Substitutions in a minibinder designed against the methyltransferase TsaA

The target was the tRNA-Thr(GGU) m(6)t(6)A37 methyltransferase TsaA from the Terrabacteria group.

Target sequence: MQATYILKPIAHIHSDFPDKFGIPRQSGLIDSLKAEIIFEPEYRNPDAFRGLETYSHIWLIWGFSESIRSDWSPTVRPPRLGGNTRMGVFATRSPFRPNPIGLSSVRLETVKTHSEHGPVLYISGADLMDGTPIFDIKPYLSYVDSHPEASEGFAGSLKSYKP

Starting minibinder sequence: MEQLRQLLEYLIFIYNSGDMMRFYNMKEFIKRILEKYGVNLKYMDAVVKADAENFYEALEKLIEEVKKFIEEKEKEENQ

The two are predicted to dock like this:
């Protein structure tokens, strides 16, 4: 059985990070990062964006412009487990996985459906470099997507790293 | 020096979230800030070249180097 899928970018990130160092200080580095999502011509139909402005947050499914590596590793060695302890790659957010696809939730500031270059989404909290390909966008639903009671496994021990 | 402190916070955020894909995506931005302030790129290069065996350890060392650099510069400014 053949199960190959082809993901084509529907949009790309435009951000000015390389050209600007005047990052606002009011809410920390991440919250201050602004970007635009610019859609490819075949995905610029304004009807596809109807209602999107009613959401404050969206999910971005993104990738790397170039392949990171040709190989993946079934395990990752985290620094806090000592010795030769290893975690399975799917229990981590390592880029050394079969399909290095990114998942980020970001704040949606503005939806412009009638700009000169078609629809543009203005986002914040977006630590995504200029040119990052976007494969898909979905609304963030806090009732569905938020699990504040979740156990975080190995990653839970990382969140308290302090000097 | 403010941007370097913000970068340190971001590197710690990446480490604490375990989301190393963010590091790789943002690596050129990170490197340019480090270069702007004159931070030794040895540890940055190590993270970029890291594999599944040493990625977290390399990032910890980069974070430690940036912290040391900031502390040393703050002493110089307070004299």
């Amino acid at each position: 059985m053949q199960a190959t899928y082809i993901l084509k970018p529907i949009a790309h990130i435009h951000s000015d990070f390389p050209d600007k160092f005047g990052i606002p200080r009011q809410s920390g580095l991440i919250d201050s990062l602004k970007a635009e999502i610019i859609f490819e011509p075949e995905y610029r139909n304004p009807d596809a964006f109807r209602g999107l402005e009613t959401y404050s947050h969206i999910w971005l499914i993104w990738g790397f412009s170039e392949s990171i590596r040709s190989d993946w590793s079934p395990t990752v060695r985290p620094p806090r487990l000592g010795g030769n302890t290893r975690m399975g790659v799917f229990a981590t957010r390592s880029p050394f996985r079969p399909n290095p696809i990114g998942l980020s939730s970001v704040r949606l500031e503005t939806v412009k459906t009638h700009s000169e270059h078609g629809p543009v989404l203005y986002i914040s909290g977006a630590d995504l470099m200029d040119g990052t390909p976007i494969f898909d966008i979905k609304p963030y639903l806090s009732y569905v997507d938020s699990h504040p009671e979740a156990s975080e496994g190995f990653a839970g021990s990382l969140k308290s790293y302090k000097p | 020096m403010e941007q370097l402190r913000q970068l340190l916070e971001y590197l710690i955020f990446i480490y604490n979230s375990g989301d190393m894909m963010r590091f790789y995506n943002m690596k050129e931005f990170i490197k340019r800030i480090l270069e702007k302030y004159g931070v030794n790129l040895k540890y940055m290069d190590a993270v970029v070249k890291a594999d599944a065996e040493n990625f977290y350890e390399a990032l910890e060392k980069l974070i430690e180097e940036v912290k040391k650099f900031i502390e040393e510069k703050e002493k110089e400014e307070n004299q």

All structures and outcomes described here were computational predictions, unverified by experiment.

1. The first step considered the binder substitution Ile33Val, which tended to leave predicted binding alone. In helix 2, Ile33 had rested against target Phe21, whereas the shorter valine made no lasting contact. Binder Gln3 gained a hydrogen bond to the backbone of target Pro18, which may have offset the loss. The starting design remained the template, the best design so far and the basis for the next step.

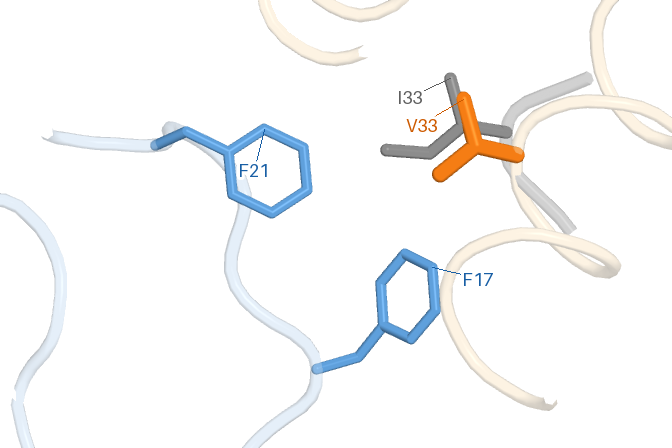
Ile33Val near target Phe17 and Phe21, with the old side chain in gray, the new one in orange and target residues in blue. Each close-up shows one of several predicted models, with close polar atoms joined by dashes; only those that persist from model to model count as bonds in the text.

2. Should Glu60Pro be made, recognition of the target was expected to continue essentially unaltered. Both side chains lay against target Tyr161 from helix 4, and binder Met20 gained contacts with target Ser94, Pro95 and Phe96. The glutamate's charge thus appeared dispensable, and proline's tendency to disrupt helices brought no evident net cost. The template was unchanged.

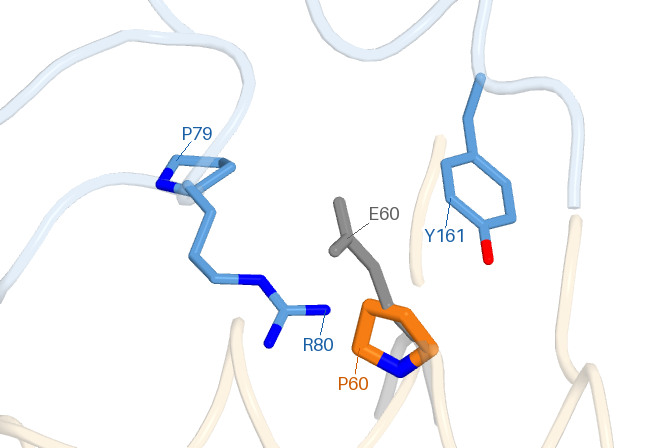
Glu60Pro with target Pro79, Arg80 and Tyr161.

3. The predicted consequence of Glu2Gln was preserved binding. At the start of helix 1, Glu2 had only grazed target Arg25, and glutamine was similarly peripheral to target Ile23. With so little contact, removing the charge probably mattered little. The substitution was not kept.

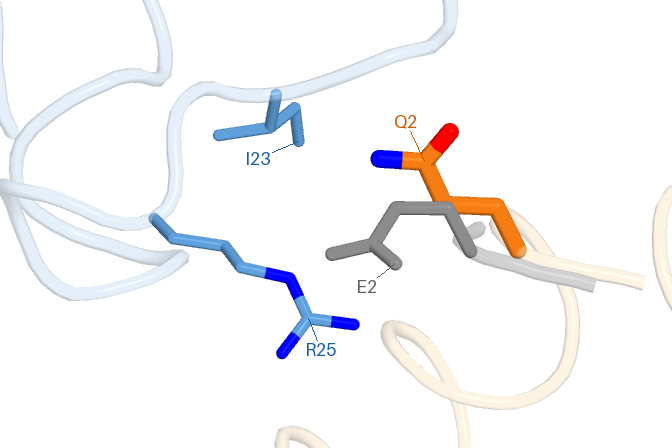
Glu2Gln with target Ile23 and Arg25.

4. Asp19Gln was neutral for modelled binding. In the loop between helices 1 and 2, Asp19 had formed a salt bridge with target Arg93. Glutamine stayed against that arginine and hydrogen-bonded to it, while binder Ala52 gained contact with target Phe96. An uncharged polar partner therefore seemed adequate for the arginine, but the template retained aspartate.

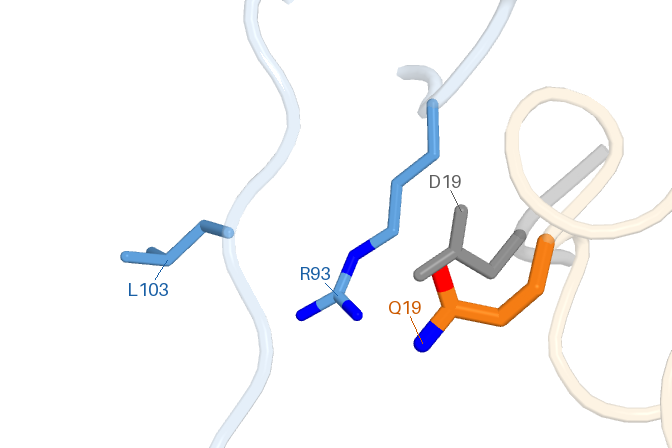
Asp19Gln with target Arg93 and Leu103.

5. This step considered Tyr56Glu with Glu60Leu, which together left predicted binding about the same. In helix 4, Glu56 kept the tyrosine's contacts with target Pro78 and Pro79 but not Val76, and Leu60 still met target Tyr161. Binder Tyr15 and Asn16 gained backbone hydrogen bonds to target Arg80, although Asn16 exchanged its packing against target Leu158 and Lys159 for Ser160. Gains and losses may have cancelled, and neither substitution was adopted.

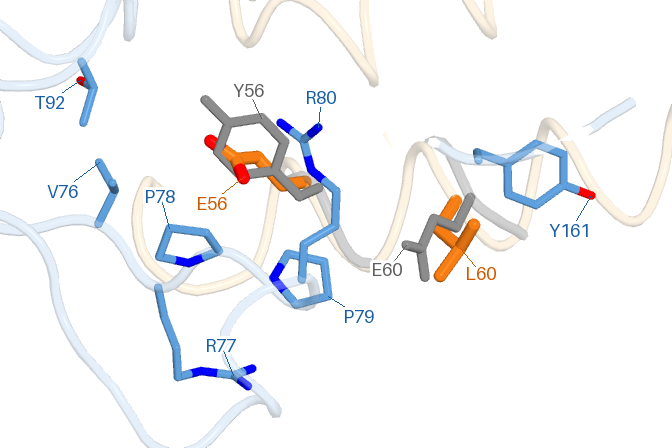
Tyr56Glu and Glu60Leu with target residues including Val76, Pro78, Pro79, Arg80 and Tyr161.

6. With Lys49Glu, recognition of the target was expected to improve. In helix 3, Lys49 had made no persistent contact, and glutamate only brushed target Arg69, so direct contacts did not explain the gain. Replacing a positive charge with a negative one near an arginine may have improved longer-range electrostatics. Lys49Glu entered the template.

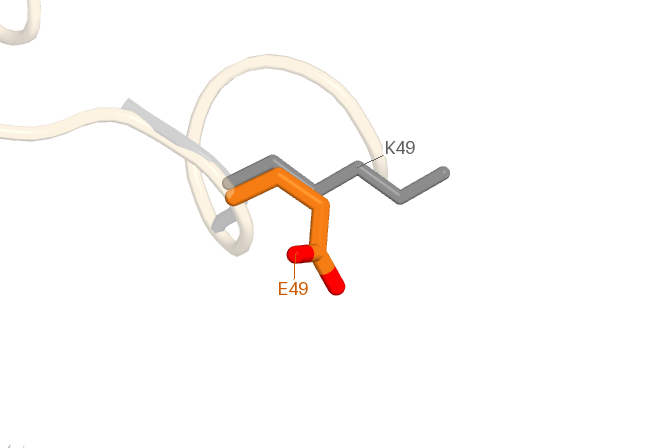
Lys49Glu, with no target residue near enough to be drawn.

7. The computed consequence of Phe29Met was strengthened binding. In helix 2, both side chains sat against target Phe17, Pro18, Phe21 and Met129. The new contacts arose in helix 1: binder Gln3 hydrogen-bonded to the backbone of target Phe21, binder Gln6 met target Gly22, and binder Glu9 formed a salt bridge with target Arg25. Flexible methionine may have fitted this hydrophobic patch better than a rigid ring, letting the neighbouring helix settle. Phe29Met was carried forward.

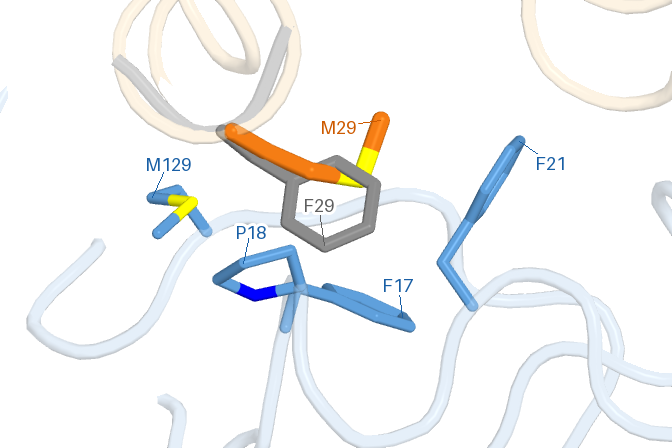
Phe29Met with target Phe17, Pro18, Phe21 and Met129.

8. Arg22Tyr was strongly unfavorable for predicted binding. In helix 2, Arg22 had formed a salt bridge with target Asp127, despite lying near the like charge of target Arg93. Tyrosine touched target Trp62, Asp127 and Leu128 and hydrogen-bonded to Ser104, but could not supply the ion pair. Binder Gln3 and Gln6 also lost contacts with target Phe21 and Gly22, respectively. Covering the aspartate without balancing its charge probably cost more than the added packing returned. Arg22 was retained.

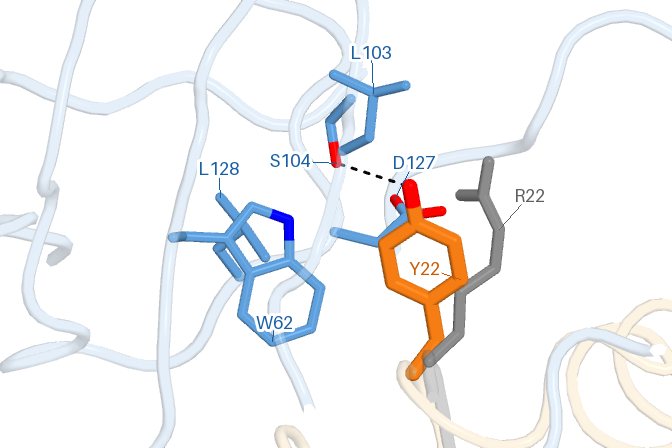
Arg22Tyr with target Trp62, Leu103, Ser104, Asp127 and Leu128.

9. Gln6Asn and Tyr15Met, considered together, tended to improve modelled binding. Both lay in helix 1. Asn6 kept the hydrogen bond to target Arg25 and the contact with target Leu29, but no longer engaged target Gly22. Met15 stayed against target Tyr161 and gave up target Pro79. Elsewhere, binder Asn16 gained a hydrogen bond to the backbone of target Leu158, and binder Gln3 ceased to rest against target Phe21. The smaller side chains may have eased the seating of the helix, though neither could be credited alone. Both joined the template.

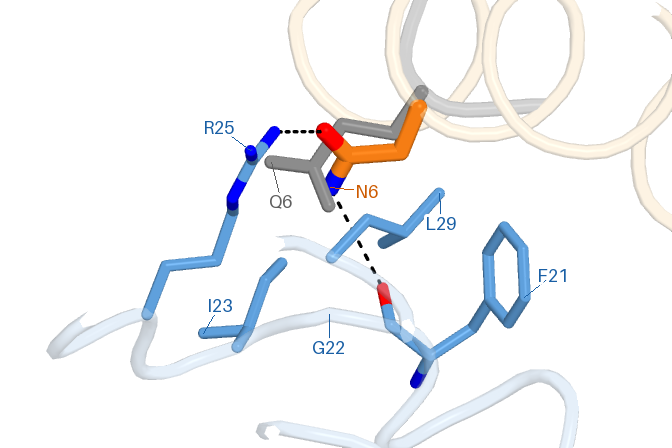
Gln6Asn with target Phe21, Gly22, Ile23, Arg25 and Leu29.

10. Should Tyr10Ser and Glu28Lys be made, recognition was predicted to deteriorate sharply. In helix 1, Tyr10 had lain against target Phe21, Ile30 and Asp127 and hydrogen-bonded to the aspartate, whereas serine scarcely reached Phe21. In helix 2, Lys28 replaced a glancing contact with target Met129 with a salt bridge to target Glu66. Binder Asn6 and Glu9 lost their polar links to target Arg25. Removal of the ring was the likelier cause, but it was not tested alone. The pair was discarded.

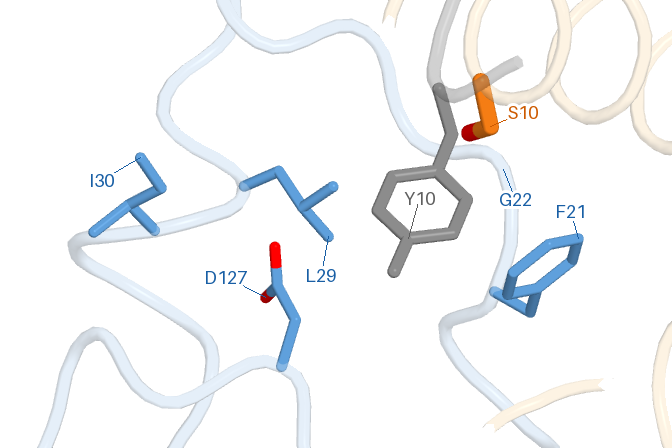
Tyr10Ser with target Phe21, Gly22, Leu29, Ile30 and Asp127.

11. The predicted consequence of Met29Ile was weakened binding. Isoleucine maintained the helix 2 contacts with target Phe17, Pro18 and Met129 but missed Phe21. Binder Gln3 and Met26 picked up contacts with that ring, apparently without compensating. A shorter side chain that branches near the backbone may have been less able to follow the contour of the patch. The template kept Met29.

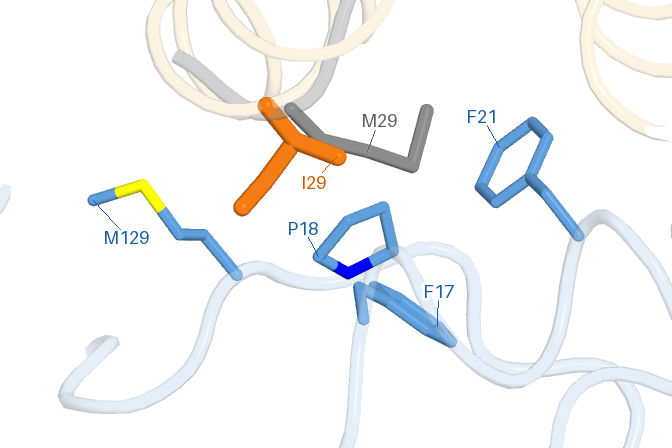
Met29Ile with target Phe17, Pro18, Phe21 and Met129.

12. Met29Trp was unfavorable for computed binding. Tryptophan kept target Phe17 and Pro18, reached target Ile23 and hydrogen-bonded to the backbone of target Lys20, but lost target Phe21 and Met129. Binder Arg32 gained a salt bridge with target Asp19, while binder Asn6 and Glu9 lost their bonds to target Arg25. Because methionine outperformed phenylalanine, isoleucine and tryptophan, shape and flexibility seemed to matter more here than hydrophobic bulk. The template was unchanged.

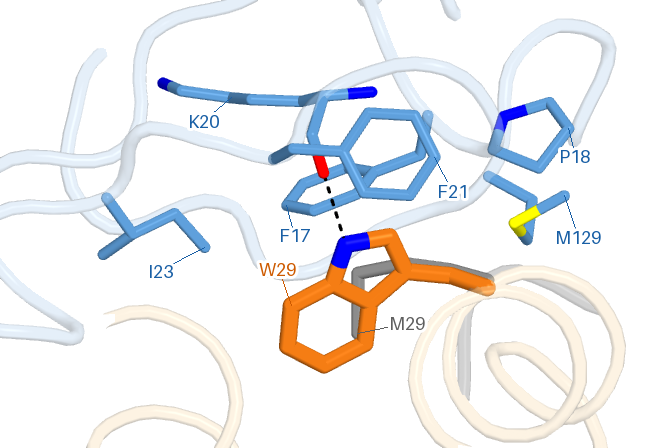
Met29Trp with target Phe17, Pro18, Lys20, Phe21, Ile23 and Met129.

13. This step considered Glu9Thr with Tyr24Arg, which greatly worsened predicted binding. In helix 1, Thr9 still touched target Leu29 but could not replace the salt bridge with target Arg25. In helix 2, Arg24 kept the tyrosine's contacts with target Phe64 and Pro95 but not Phe96, and binder Met21 lost target Ser94. The missing ion pair, the charge placed on a nonpolar surface, or both could have been responsible. Neither substitution was kept.

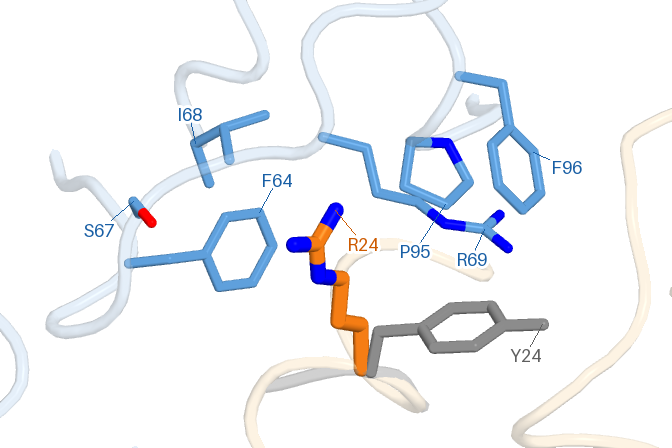
Tyr24Arg with target residues including Phe64, Arg69, Pro95 and Phe96.

14. With Asn6Met and Tyr56Leu, recognition of the target was expected to deteriorate. In helix 1, Met6 spread over target Phe21, Gly22, Arg25 and Leu29 but forfeited the hydrogen bond to the arginine. In helix 4, Leu56 retained target Pro79 and Phe154 and lost Val76 and Pro78. New contacts elsewhere, including a backbone hydrogen bond between binder Asn16 and target Lys159, apparently did not compensate. Either substitution could have been responsible, although replacing Tyr56 had been tolerated in a different pairing in step 5. The pair was set aside.

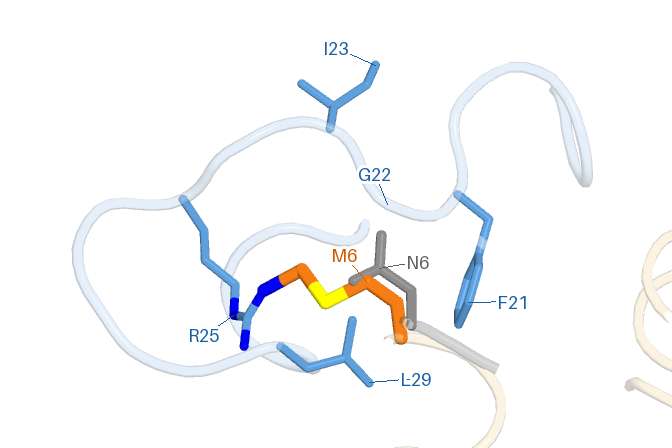
Asn6Met with target Phe21, Gly22, Ile23, Arg25 and Leu29.

15. Gln3Glu with Asn25His was strongly unfavorable for modelled binding. In helix 1, Glu3 traded a hydrogen bond to the backbone of target Pro18 for contact with target Gly22. In helix 2, His25 preserved the hydrogen bonds to target Thr132 and the Met129 backbone and packed more widely, reaching target Phe64. However, binder Met21, Tyr24 and Arg32 lost target Trp62, Phe64 and Pro18, respectively. The larger histidine may have displaced its neighbours, but its effect was not separated from that of Glu3. Neither was adopted.

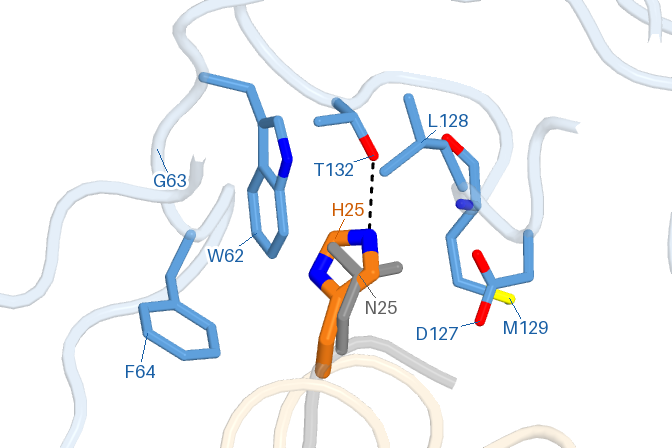
Asn25His with target residues including Trp62, Phe64, Leu128, Met129 and Thr132.

The best design overall was the template from step 9, which carried Gln6Asn, Tyr15Met, Phe29Met and Lys49Glu. It was predicted to bind far better than the starting design, and its interface was modelled with confidence.

Final sequence: MEQLRNLLEYLIFIMNSGDMMRFYNMKEMIKRILEKYGVNLKYMDAVVEADAENFYEALEKLIEEVKKFIEEKEKEENQ

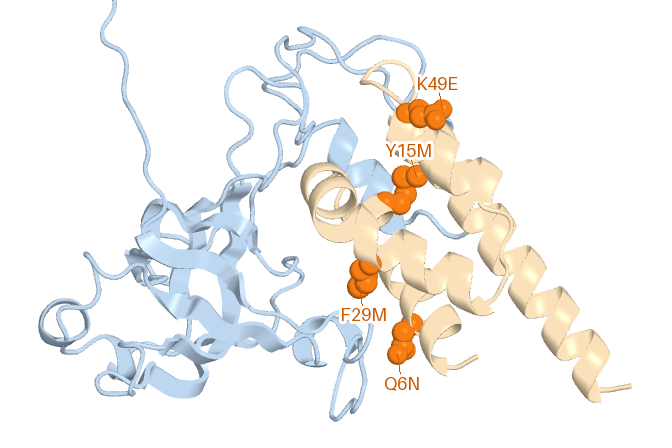
The whole final complex, with the target in pale blue, the binder in pale orange and side chains that differ from the start as orange spheres.

Taken together, the predictions favored a binder whose helix 2 offered a positive Arg22 to target Asp127 and a flexible, unbranched Met29 to the patch of target Phe17, Pro18, Phe21 and Met129. They also favored glutamate over lysine at binder position 49. Paired substitutions gave less certain support for aromatic side chains at binder positions 10 and 24, a compact polar Asn25, methionine at 15, and Asn6 and Glu9 as partners for target Arg25. Binder Asn16, Met21, Met26, Glu53 and Phe55 also carried the modelled interface but were never varied, while binder positions 2, 19, 33 and 60 tolerated the replacements tried.

The predictions argued against replacing binder Arg22 with an uncharged ring, placing branched or aromatic side chains at position 29 and, more tentatively, shrinking Tyr10 or giving up the polar bonds to target Arg25. Wider contact alone was a poor guide, since binder Tyr22, Met6 and His25 each packed more broadly than the residue it replaced, yet each belonged to a design with weaker predicted binding.